Side-chain substitutions in an antibody Fv directed at the RRM domain of RNA-binding protein 19

The starting design is an antibody Fv that sits across the helices and an adjoining strand and loop of an RRM domain from human probable RNA-binding protein 19. All structures and binding outcomes described here are computed predictions, and none has been measured experimentally.

Target sequence: SRLIVKNLPNGMKEERFRQLFAAFGTLTDCSLKFTKDGKFRKFGFIGFKSEEEAQKAQKHFNKSFIDTSRITVEFCKS

Starting design: VH: EVQLQESGPGLAKPSQTLSLTCSVTGSSVTSNLWNWIRKFPGNKLEYMGYIDDEGDTYYNPSLKSQISITRDTSKNHYYLQLNSVTTEDTATYYCARLQKTGSPKGVWGTGTTVTVSS VL: DIVLTQSPASLPVSLGQRATISCRASKSVSETVGGVVHWYQQKPGQPPKPLIYLNKYLQSGVPARFSGSGSGTDFTLNIHPVEEEDAATYYCQHYYVNSFTFGGGTKLEIK

Backbone model:
Amino acid sequence: SRLIVKNLPNGMKEERFRQLFAAFGTLTDCSLKFTKDGKFRKFGFIGFKSEEEAQKAQKHFNKSFIDTSRITVEFCKS
Amino acid sequence: EVQLQESGPGLAKPSQTLSLTCSVTGSSVTSNLWNWIRKFPGNKLEYMGYIDDEGDTYYNPSLKSQISITRDTSKNHYYLQLNSVTTEDTATYYCARLQKTGSPKGVWGTGTTVTVSS
Amino acid sequence: DIVLTQSPASLPVSLGQRATISCRASKSVSETVGGVVHWYQQKPGQPPKPLIYLNKYLQSGVPARFSGSGSGTDFTLNIHPVEEEDAATYYCQHYYVNSFTFGGGTKLEIK
Repeated sequence: SRLIVKNLPNGMKEERFRQLFAAFGTLTDCSLKFTKDGKFRKFGFIGFKSEEEAQKAQKHFNKSFIDTSRITVEFCKS
Repeated sequence: EVQLQESGPGLAKPSQTLSLTCSVTGSSVTSNLWNWIRKFPGNKLEYMGYIDDEGDTYYNPSLKSQISITRDTSKNHYYLQLNSVTTEDTATYYCARLQKTGSPKGVWGTGTTVTVSS
Repeated sequence: DIVLTQSPASLPVSLGQRATISCRASKSVSETVGGVVHWYQQKPGQPPKPLIYLNKYLQSGVPARFSGSGSGTDFTLNIHPVEEEDAATYYCQHYYVNSFTFGGGTKLEIK
């Protein structure tokens, strides 16, 4: 029940990222990914306690806009 | 700052085609979801449809035989066309940038009232 | 199809008291969708103004006396304490697939 979220806008904060997805359930993982030099890679991961929560979040956010970015939300392979 | 402003005829007769324009500043119509909503007398809101960043459209099924949403990217406008109107189409029409994430907050135009009467 | 039923339709309230506005989604949607709503305030002569997103988060500039809660099919907007400027119509709004469905509205009136 882990999601990868891609094409996040520049300047995305972990707290904002967490709050958006926490609306759909209990998070077990929330991280944004950066290069060694600290440049935002514009993607992150969200883990949910249940598969149902993850499915609802994926359905709601996939191909939606955050700021001017159309994001994608996909399930990670297990 | 993103701003939207509707313009339209104010009055229309039954069976005519209603055409409205939304003028957008502060953002490109190719960069987000661009929506039409109307408010009827009695304060009920009805979602009508959108045109997205790729130019693809969605229409409320209750309107799909009447409605068309298009855009002009060079003028940064998008349009609503509603065919074969009746008095039941009397409403205040809003254009809006709505996002299903709710963040950043949606931006609405000021609205334009259209009265359909003989 | 999602139907959002707001209650009450009209809500008279005294300054300083609590206003509670309810929004209920239809059964056919609540079992397959994430169960989130957004809330809007509309004052006469103005377009709707976003208040709360994703059930409970305040939009920027919205006073802390507004709060939202709920899950599944039942959602609530609370205003406490009610101020004079809160006289308005309030709408809940749900998103499912491609459609932004609005509730019927609740008109808040100051006694």

Residues are numbered sequentially along each chain rather than by an antibody convention. Binder residues are marked heavy or light, and unmarked residues belong to the target.

At the outset, heavy Asn32, Leu33 and Asp53 surround Phe65, while heavy Asp52 and Asp53 form salt bridges with Arg70. CDR-H3 reaches Arg16, His60, Phe61, Phe65 and Asp67, and the light chain covers the helical residues Gln19, Leu20, Phe24 and His60. Each mutant is made from the running best, initially this design, and is compared with it.

The first mutant changes heavy Pro104 to Asp, and predicted binding is essentially unchanged. The CDR-H3 proline rests against Asp67, whereas the aspartate makes no lasting contact, which suggests that this packing contributes little. The substitution is not kept.

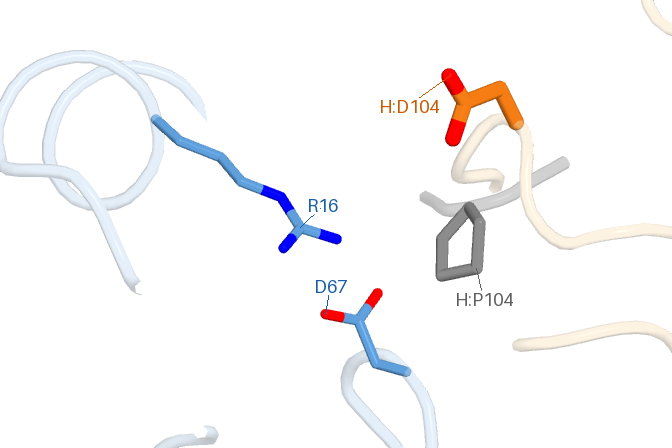
Heavy Pro104 to Asp near Arg16 and Asp67, with the old side chain in gray, the new one in orange and target residues in blue. Only one of the repeated predictions is pictured each time, with dashes for its possible hydrogen bonds; the text goes by what most predictions agree on, which may be fewer bonds.

When heavy Lys100 to Ser is combined with heavy Pro104 to His, predicted affinity falls. The lysine had lain against His60 and hydrogen-bonded to its backbone, and the proline had met Asp67. The mutant cannot be placed reliably on the target, and neither substitution can be blamed alone.

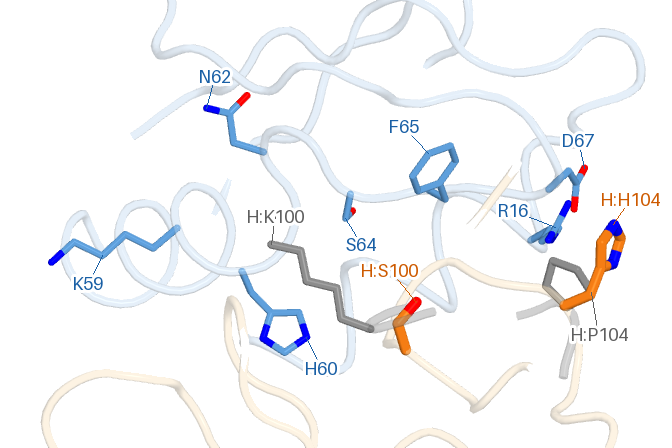
Heavy Lys100 to Ser and Pro104 to His, with target residues including Arg16, His60, Phe65 and Asp67.

Light Gly34 to Ala, in CDR-L1, leaves computed binding about level. The glycine grazes Phe24 and the alanine grazes His60, so the added methyl group seems to be tolerated without finding a use.

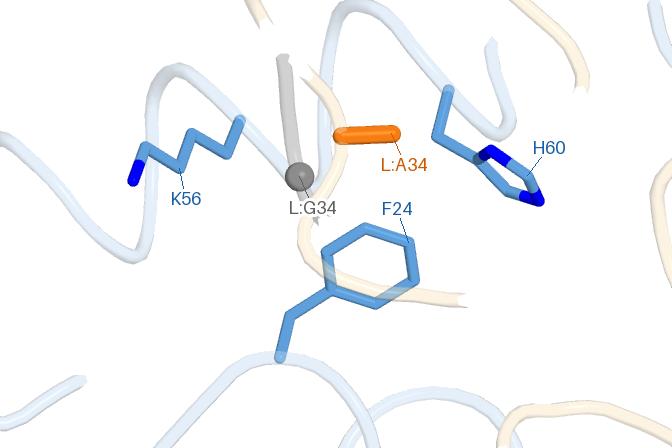
Light Gly34 to Ala beside Phe24, Lys56 and His60.

Changing heavy Asn32 to Ser also makes little difference to predicted affinity. This CDR-H1 asparagine contacts Phe65 and hydrogen-bonds to the Asp67 backbone, while the shorter serine only brushes Phe65. The hydrogen bond appears dispensable.

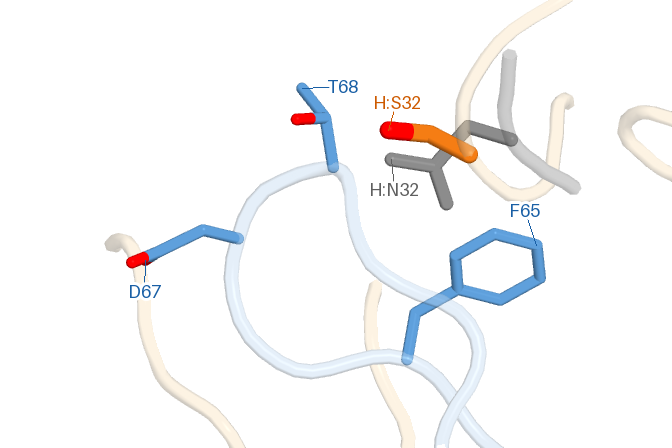
Heavy Asn32 to Ser beside Phe65, Asp67 and Thr68.

With heavy Asn32 to Val and heavy Asp52 to Tyr together, computed binding goes down sharply. No dependable pose emerges. An uncharged, bulky tyrosine cannot reproduce the CDR-H2 salt bridge to Arg70, which is a plausible cause, but valine also lacks the polar group that bonded to the Asp67 backbone, and the two effects are not separated.

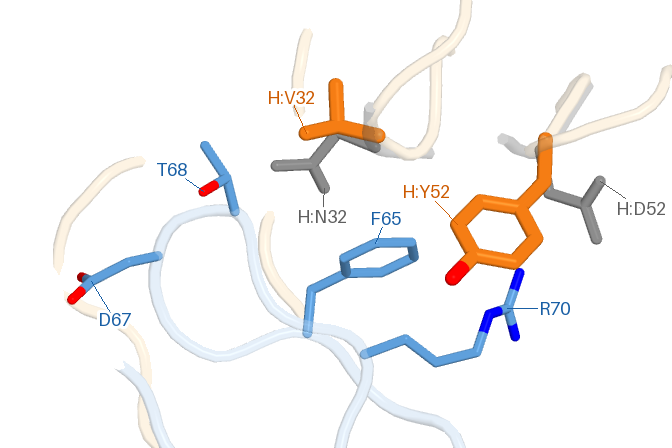
Heavy Asn32 to Val and Asp52 to Tyr, laid onto the earlier design's pose, with Phe65, Asp67, Thr68 and Arg70.

Heavy Ser31 to Lys scores about the same as the running best. The serine skims Phe65 and Thr68, and the lysine skims only Thr68, as might be expected of a CDR-H1 position on the rim of the interface.

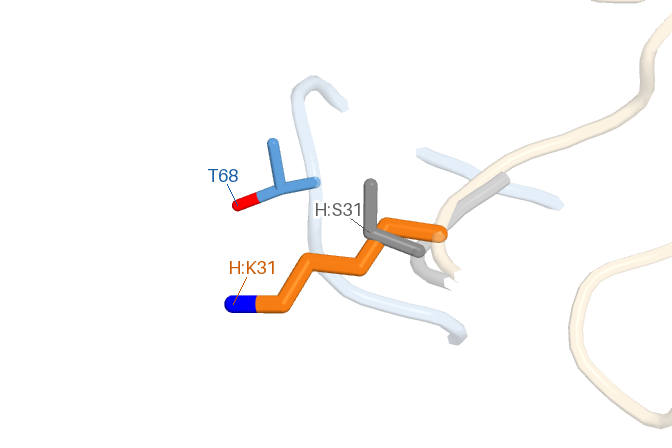
Heavy Ser31 to Lys near Thr68.

For light Tyr53 to Val, in the framework, predicted binding is reduced. Neither side chain holds a contact with the target, so direct contacts do not explain the loss. The mutant docks differently, and the aromatic ring may help to support the neighbouring loops.

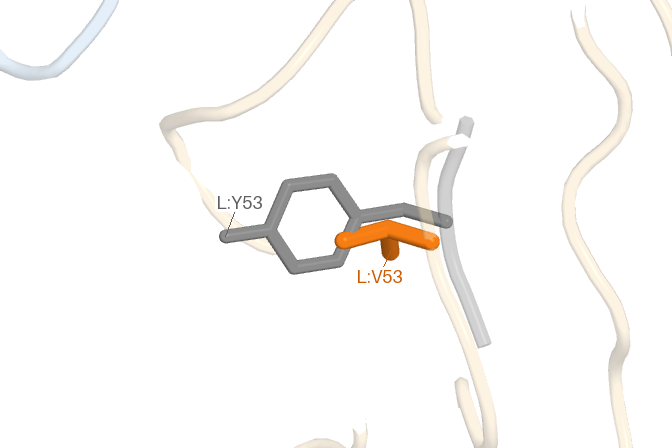
Light Tyr53 to Val, with the old binder laid onto the new pose and no target residue close enough to draw.

On changing heavy Thr101 to Ile, predicted affinity falls. The CDR-H3 threonine both leans on Phe61 and hydrogen-bonds to the Phe65 backbone, whereas the mutant's placement is uncertain. Isoleucine keeps the branched shape but is larger and has no hydroxyl, so the site probably favors a small polar side chain.

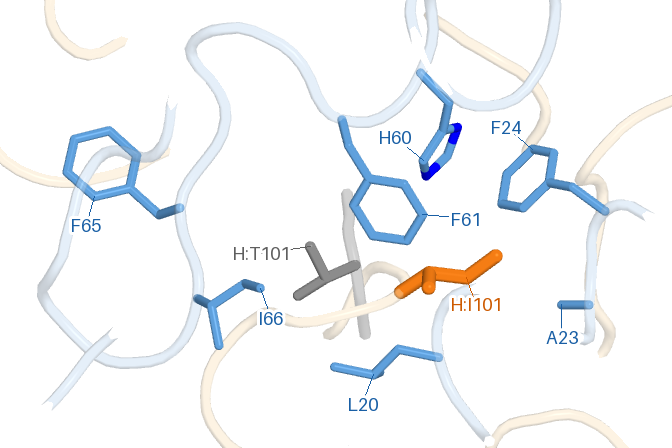
Heavy Thr101 to Ile among target residues including Leu20, Phe61, Phe65 and Ile66.

Heavy Ser31 to Trp has no appreciable effect on predicted binding. Even this large ring makes only the glancing contacts with Phe65 and Thr68 that serine made. The starting design remains the running best.

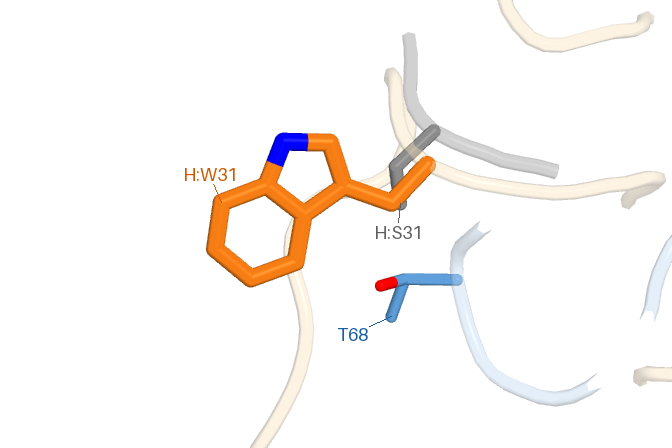
Heavy Ser31 to Trp near Thr68.

The next mutant pairs heavy Ser103 to Tyr with light Tyr57 to Leu, and predicted affinity rises. In CDR-H3, the serine's hydrogen bonds to Arg16 give way to a ring lying against Arg16 and Ile66. In CDR-L2, the leucine still contacts Gln19 but loses the hydrogen bond to its backbone. Light Tyr53 now also bonds to Arg16 and touches Leu20. Better coverage of this partly hydrophobic patch may explain the gain, though neither substitution can be credited alone. Both are carried forward.

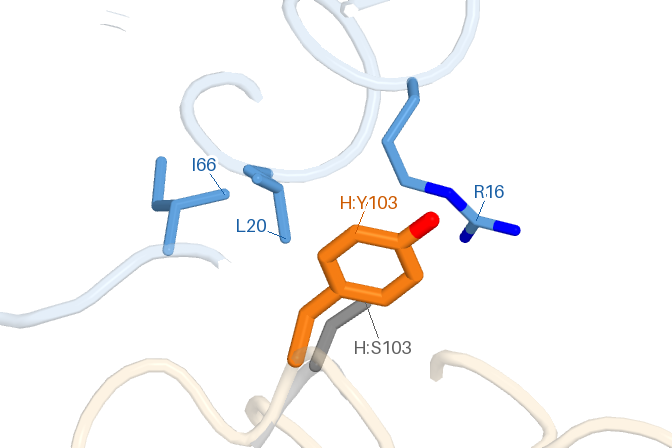
Heavy Ser103 to Tyr with Arg16, Leu20 and Ile66.

Light Thr32 to Glu with light Val36 to His scores below this new running best. Light position 32 stays clear of the target in both designs. The histidine keeps the valine's contact with Phe24 and adds packing and a backbone hydrogen bond at Ala23, so lost contacts do not account for the result. A polar ring beside a hydrophobic surface may carry a cost, as may the added charge.

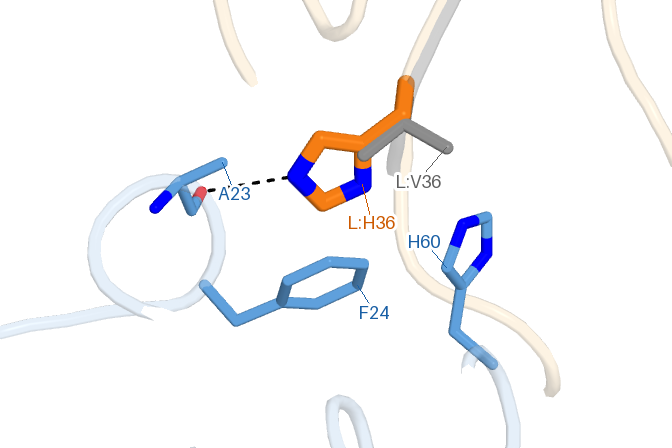
Light Val36 to His with Ala23, Phe24 and His60.

After light Tyr95 to Glu, in CDR-L3, computed binding goes up. The tyrosine no longer holds its original contact with His60 in the running best, whereas the glutamate settles against that residue, whose imidazole is a reasonable partner for a carboxylate. The pose shifts: heavy Thr101 touches and hydrogen-bonds to His60, and heavy Gly102 forms a main-chain hydrogen bond with Asp67. Heavy Asn32 and Leu33 leave Phe65, and the asparagine releases Asp67. Closer engagement of His60 apparently outweighs these losses, and the mutant becomes the running best.

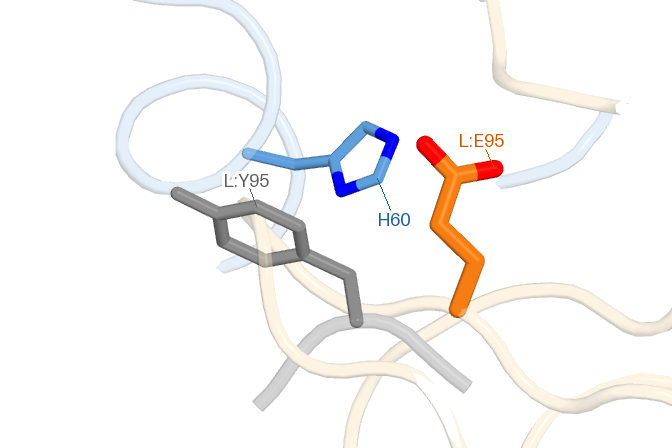
Light Tyr95 to Glu beside His60.

Heavy Gly102 to Trp greatly reduces predicted binding. The indole reaches Met12, Leu20 and Ile66, but the glycine's main-chain bond to Asp67 disappears, as do the packing of heavy Thr101 against His60 and the bond from light Tyr96 to the Lys56 backbone. Although some contacts form elsewhere, so large a residue probably disturbs the seating of CDR-H3.

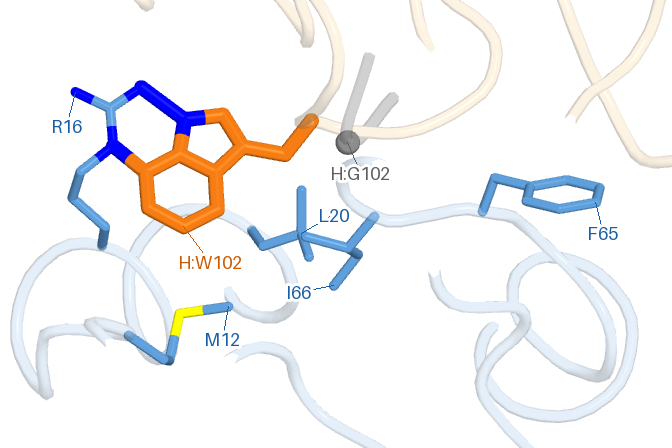
Heavy Gly102 to Trp with Met12, Arg16, Leu20, Phe65 and Ile66.

With light Tyr96 to Asp, predicted affinity falls steeply. This CDR-L3 tyrosine lies among Phe24, Lys56, Lys59 and His60 and hydrogen-bonds to the Lys56 backbone, while the aspartate sustains no contact. The pose shifts, and the hydrogen bonds from light Asn55 to Ala23 and from light Val97 to His60 are lost. Despite the nearby lysines, the site seems to need a broad ring more than a negative charge.

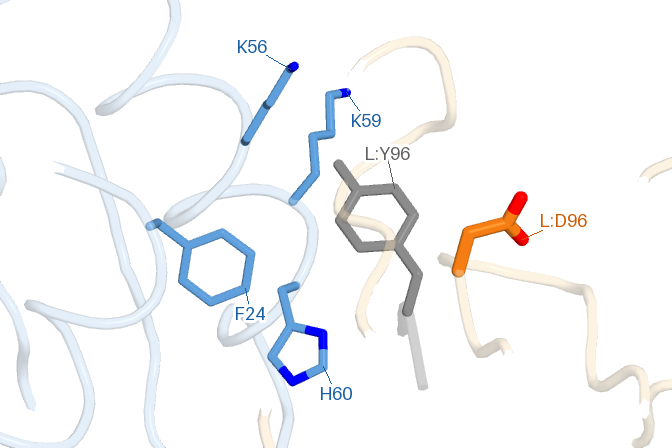
Light Tyr96 to Asp with Phe24, Lys56, Lys59 and His60.

The double mutant of light Gly34 to Asp and light Gly35 to Ile scores far below the running best. The glycines only graze Lys56 and Phe24, respectively. The aspartate presses against both, the isoleucine finds no stable partner, and light Tyr96 loses its hold on Phe24 and the Lys56 backbone. The new side chains may crowd that tyrosine or distort a loop that depends on glycine.

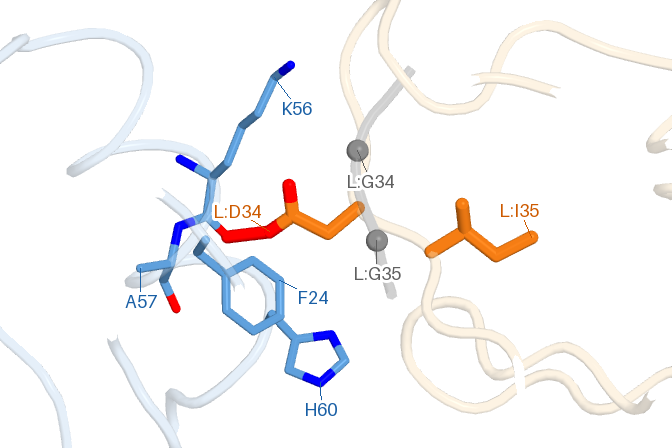
Light Gly34 to Asp and Gly35 to Ile with Phe24, Lys56, Ala57 and His60.

Light Glu95 to Lys reverses a charge, and computed binding goes down a long way. The lysine scarcely reaches His60, and the pose shifts so that heavy Thr101 loses His60 and heavy Gly102 loses Asp67. This supports a preference for an acidic residue beside His60. As in the preceding three mutants, the salt bridge from heavy Asp52 to Arg70, absent in the running best, returns without rescuing the design.

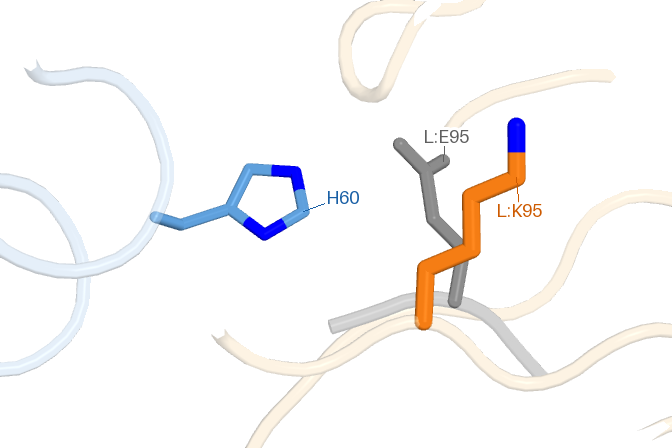
Light Glu95 to Lys beside His60.

For light Thr32 to Ser, predicted binding is about unchanged. Packing against Lys56 is exchanged for hydrogen bonds to Glu52 and Lys56, which may gain little because such bonds compete with water. The threonine is retained.

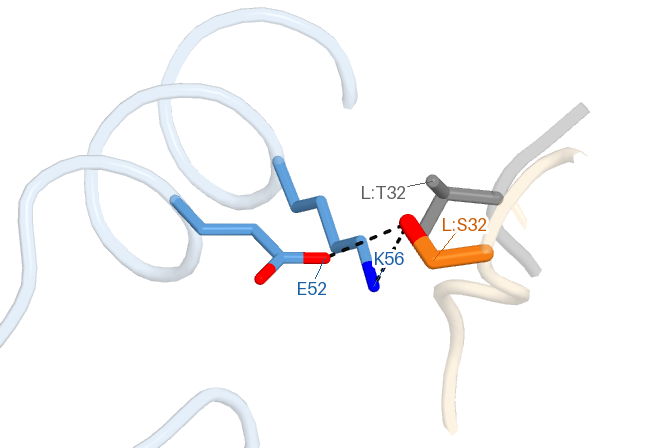
Light Thr32 to Ser with Glu52 and Lys56.

Heavy Tyr103 to Ser restores the starting residue, and predicted binding is improved. The tyrosine by now rests on Phe65, away from Arg16 and Ile66. The serine instead hydrogen-bonds to Asp67, both backbone to backbone and through a further bond. Heavy Asn32 regains Phe65, heavy Lys100 regains the His60 backbone, and heavy Thr101 moves its bond from His60 to the Phe65 backbone, while heavy Gly102 releases Asp67. With light Glu95 present, the small polar residue seems to seat CDR-H3 better, and it is kept.

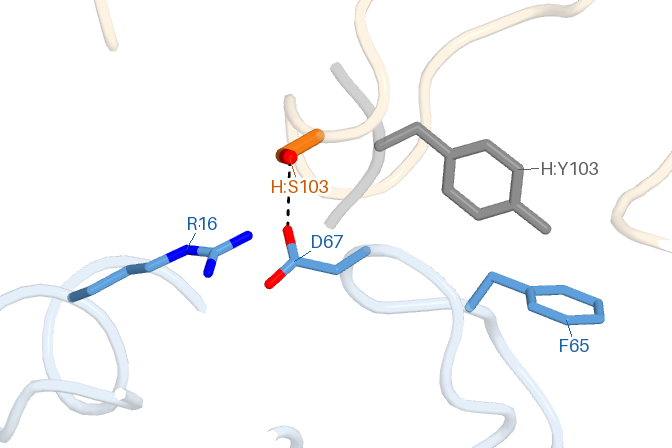
Heavy Tyr103 to Ser with Arg16, Phe65 and Asp67.

This mutant is the best design overall, with a confidently modelled interface and predicted binding far above that of the start. It differs from the starting design only by light Tyr57 to Leu and light Tyr95 to Glu.

Final design: VH: EVQLQESGPGLAKPSQTLSLTCSVTGSSVTSNLWNWIRKFPGNKLEYMGYIDDEGDTYYNPSLKSQISITRDTSKNHYYLQLNSVTTEDTATYYCARLQKTGSPKGVWGTGTTVTVSS VL: DIVLTQSPASLPVSLGQRATISCRASKSVSETVGGVVHWYQQKPGQPPKPLIYLNKLLQSGVPARFSGSGSGTDFTLNIHPVEEEDAATYYCQHEYVNSFTFGGGTKLEIK

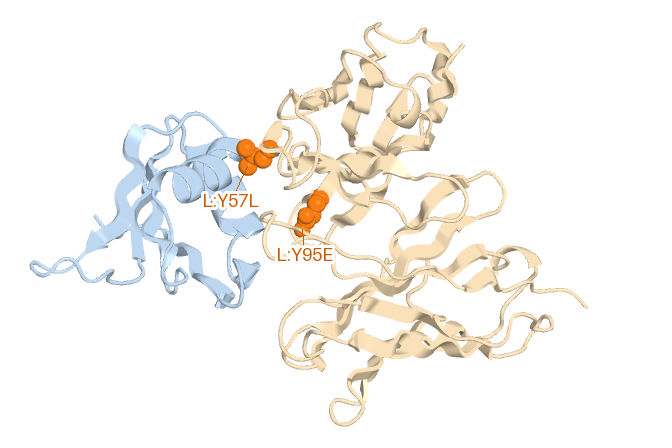
The whole final complex, with the target in pale blue, the binder in pale orange and the side chains that differ from the start as orange spheres.

The predictions favor a binder that grips the helical surface around His60 with CDR-L3, using an acidic side chain at light 95 and an aromatic one at light 96. Aliphatic residues at light 36 and 54 cover Phe24, Leu20, Ala23 and Phe61. Leucine at light 57 is compatible with this arrangement, although its own contribution is never isolated. Along the strand and loop from Phe65 to Asp67, the predictions favor a compact CDR-H3 able to bond to the target backbone, with threonine at heavy 101, glycine at heavy 102 and, given light Glu95, serine at heavy 103. Heavy Lys100 at the His60 backbone and the heavy Asp52 and Asp53 pair at Arg70 complete the interface, though none is tested alone.

The changes to avoid, on these predictions, are a positive charge at light 95, loss of the ring at light 96 or light 53, loss of the hydroxyl at heavy 101, and bulk at heavy 102 or at light 34 and 35 together. Substitutions at rim positions such as heavy 31 offer little, and new contacts are a poor exchange when they displace those around His60 and Asp67.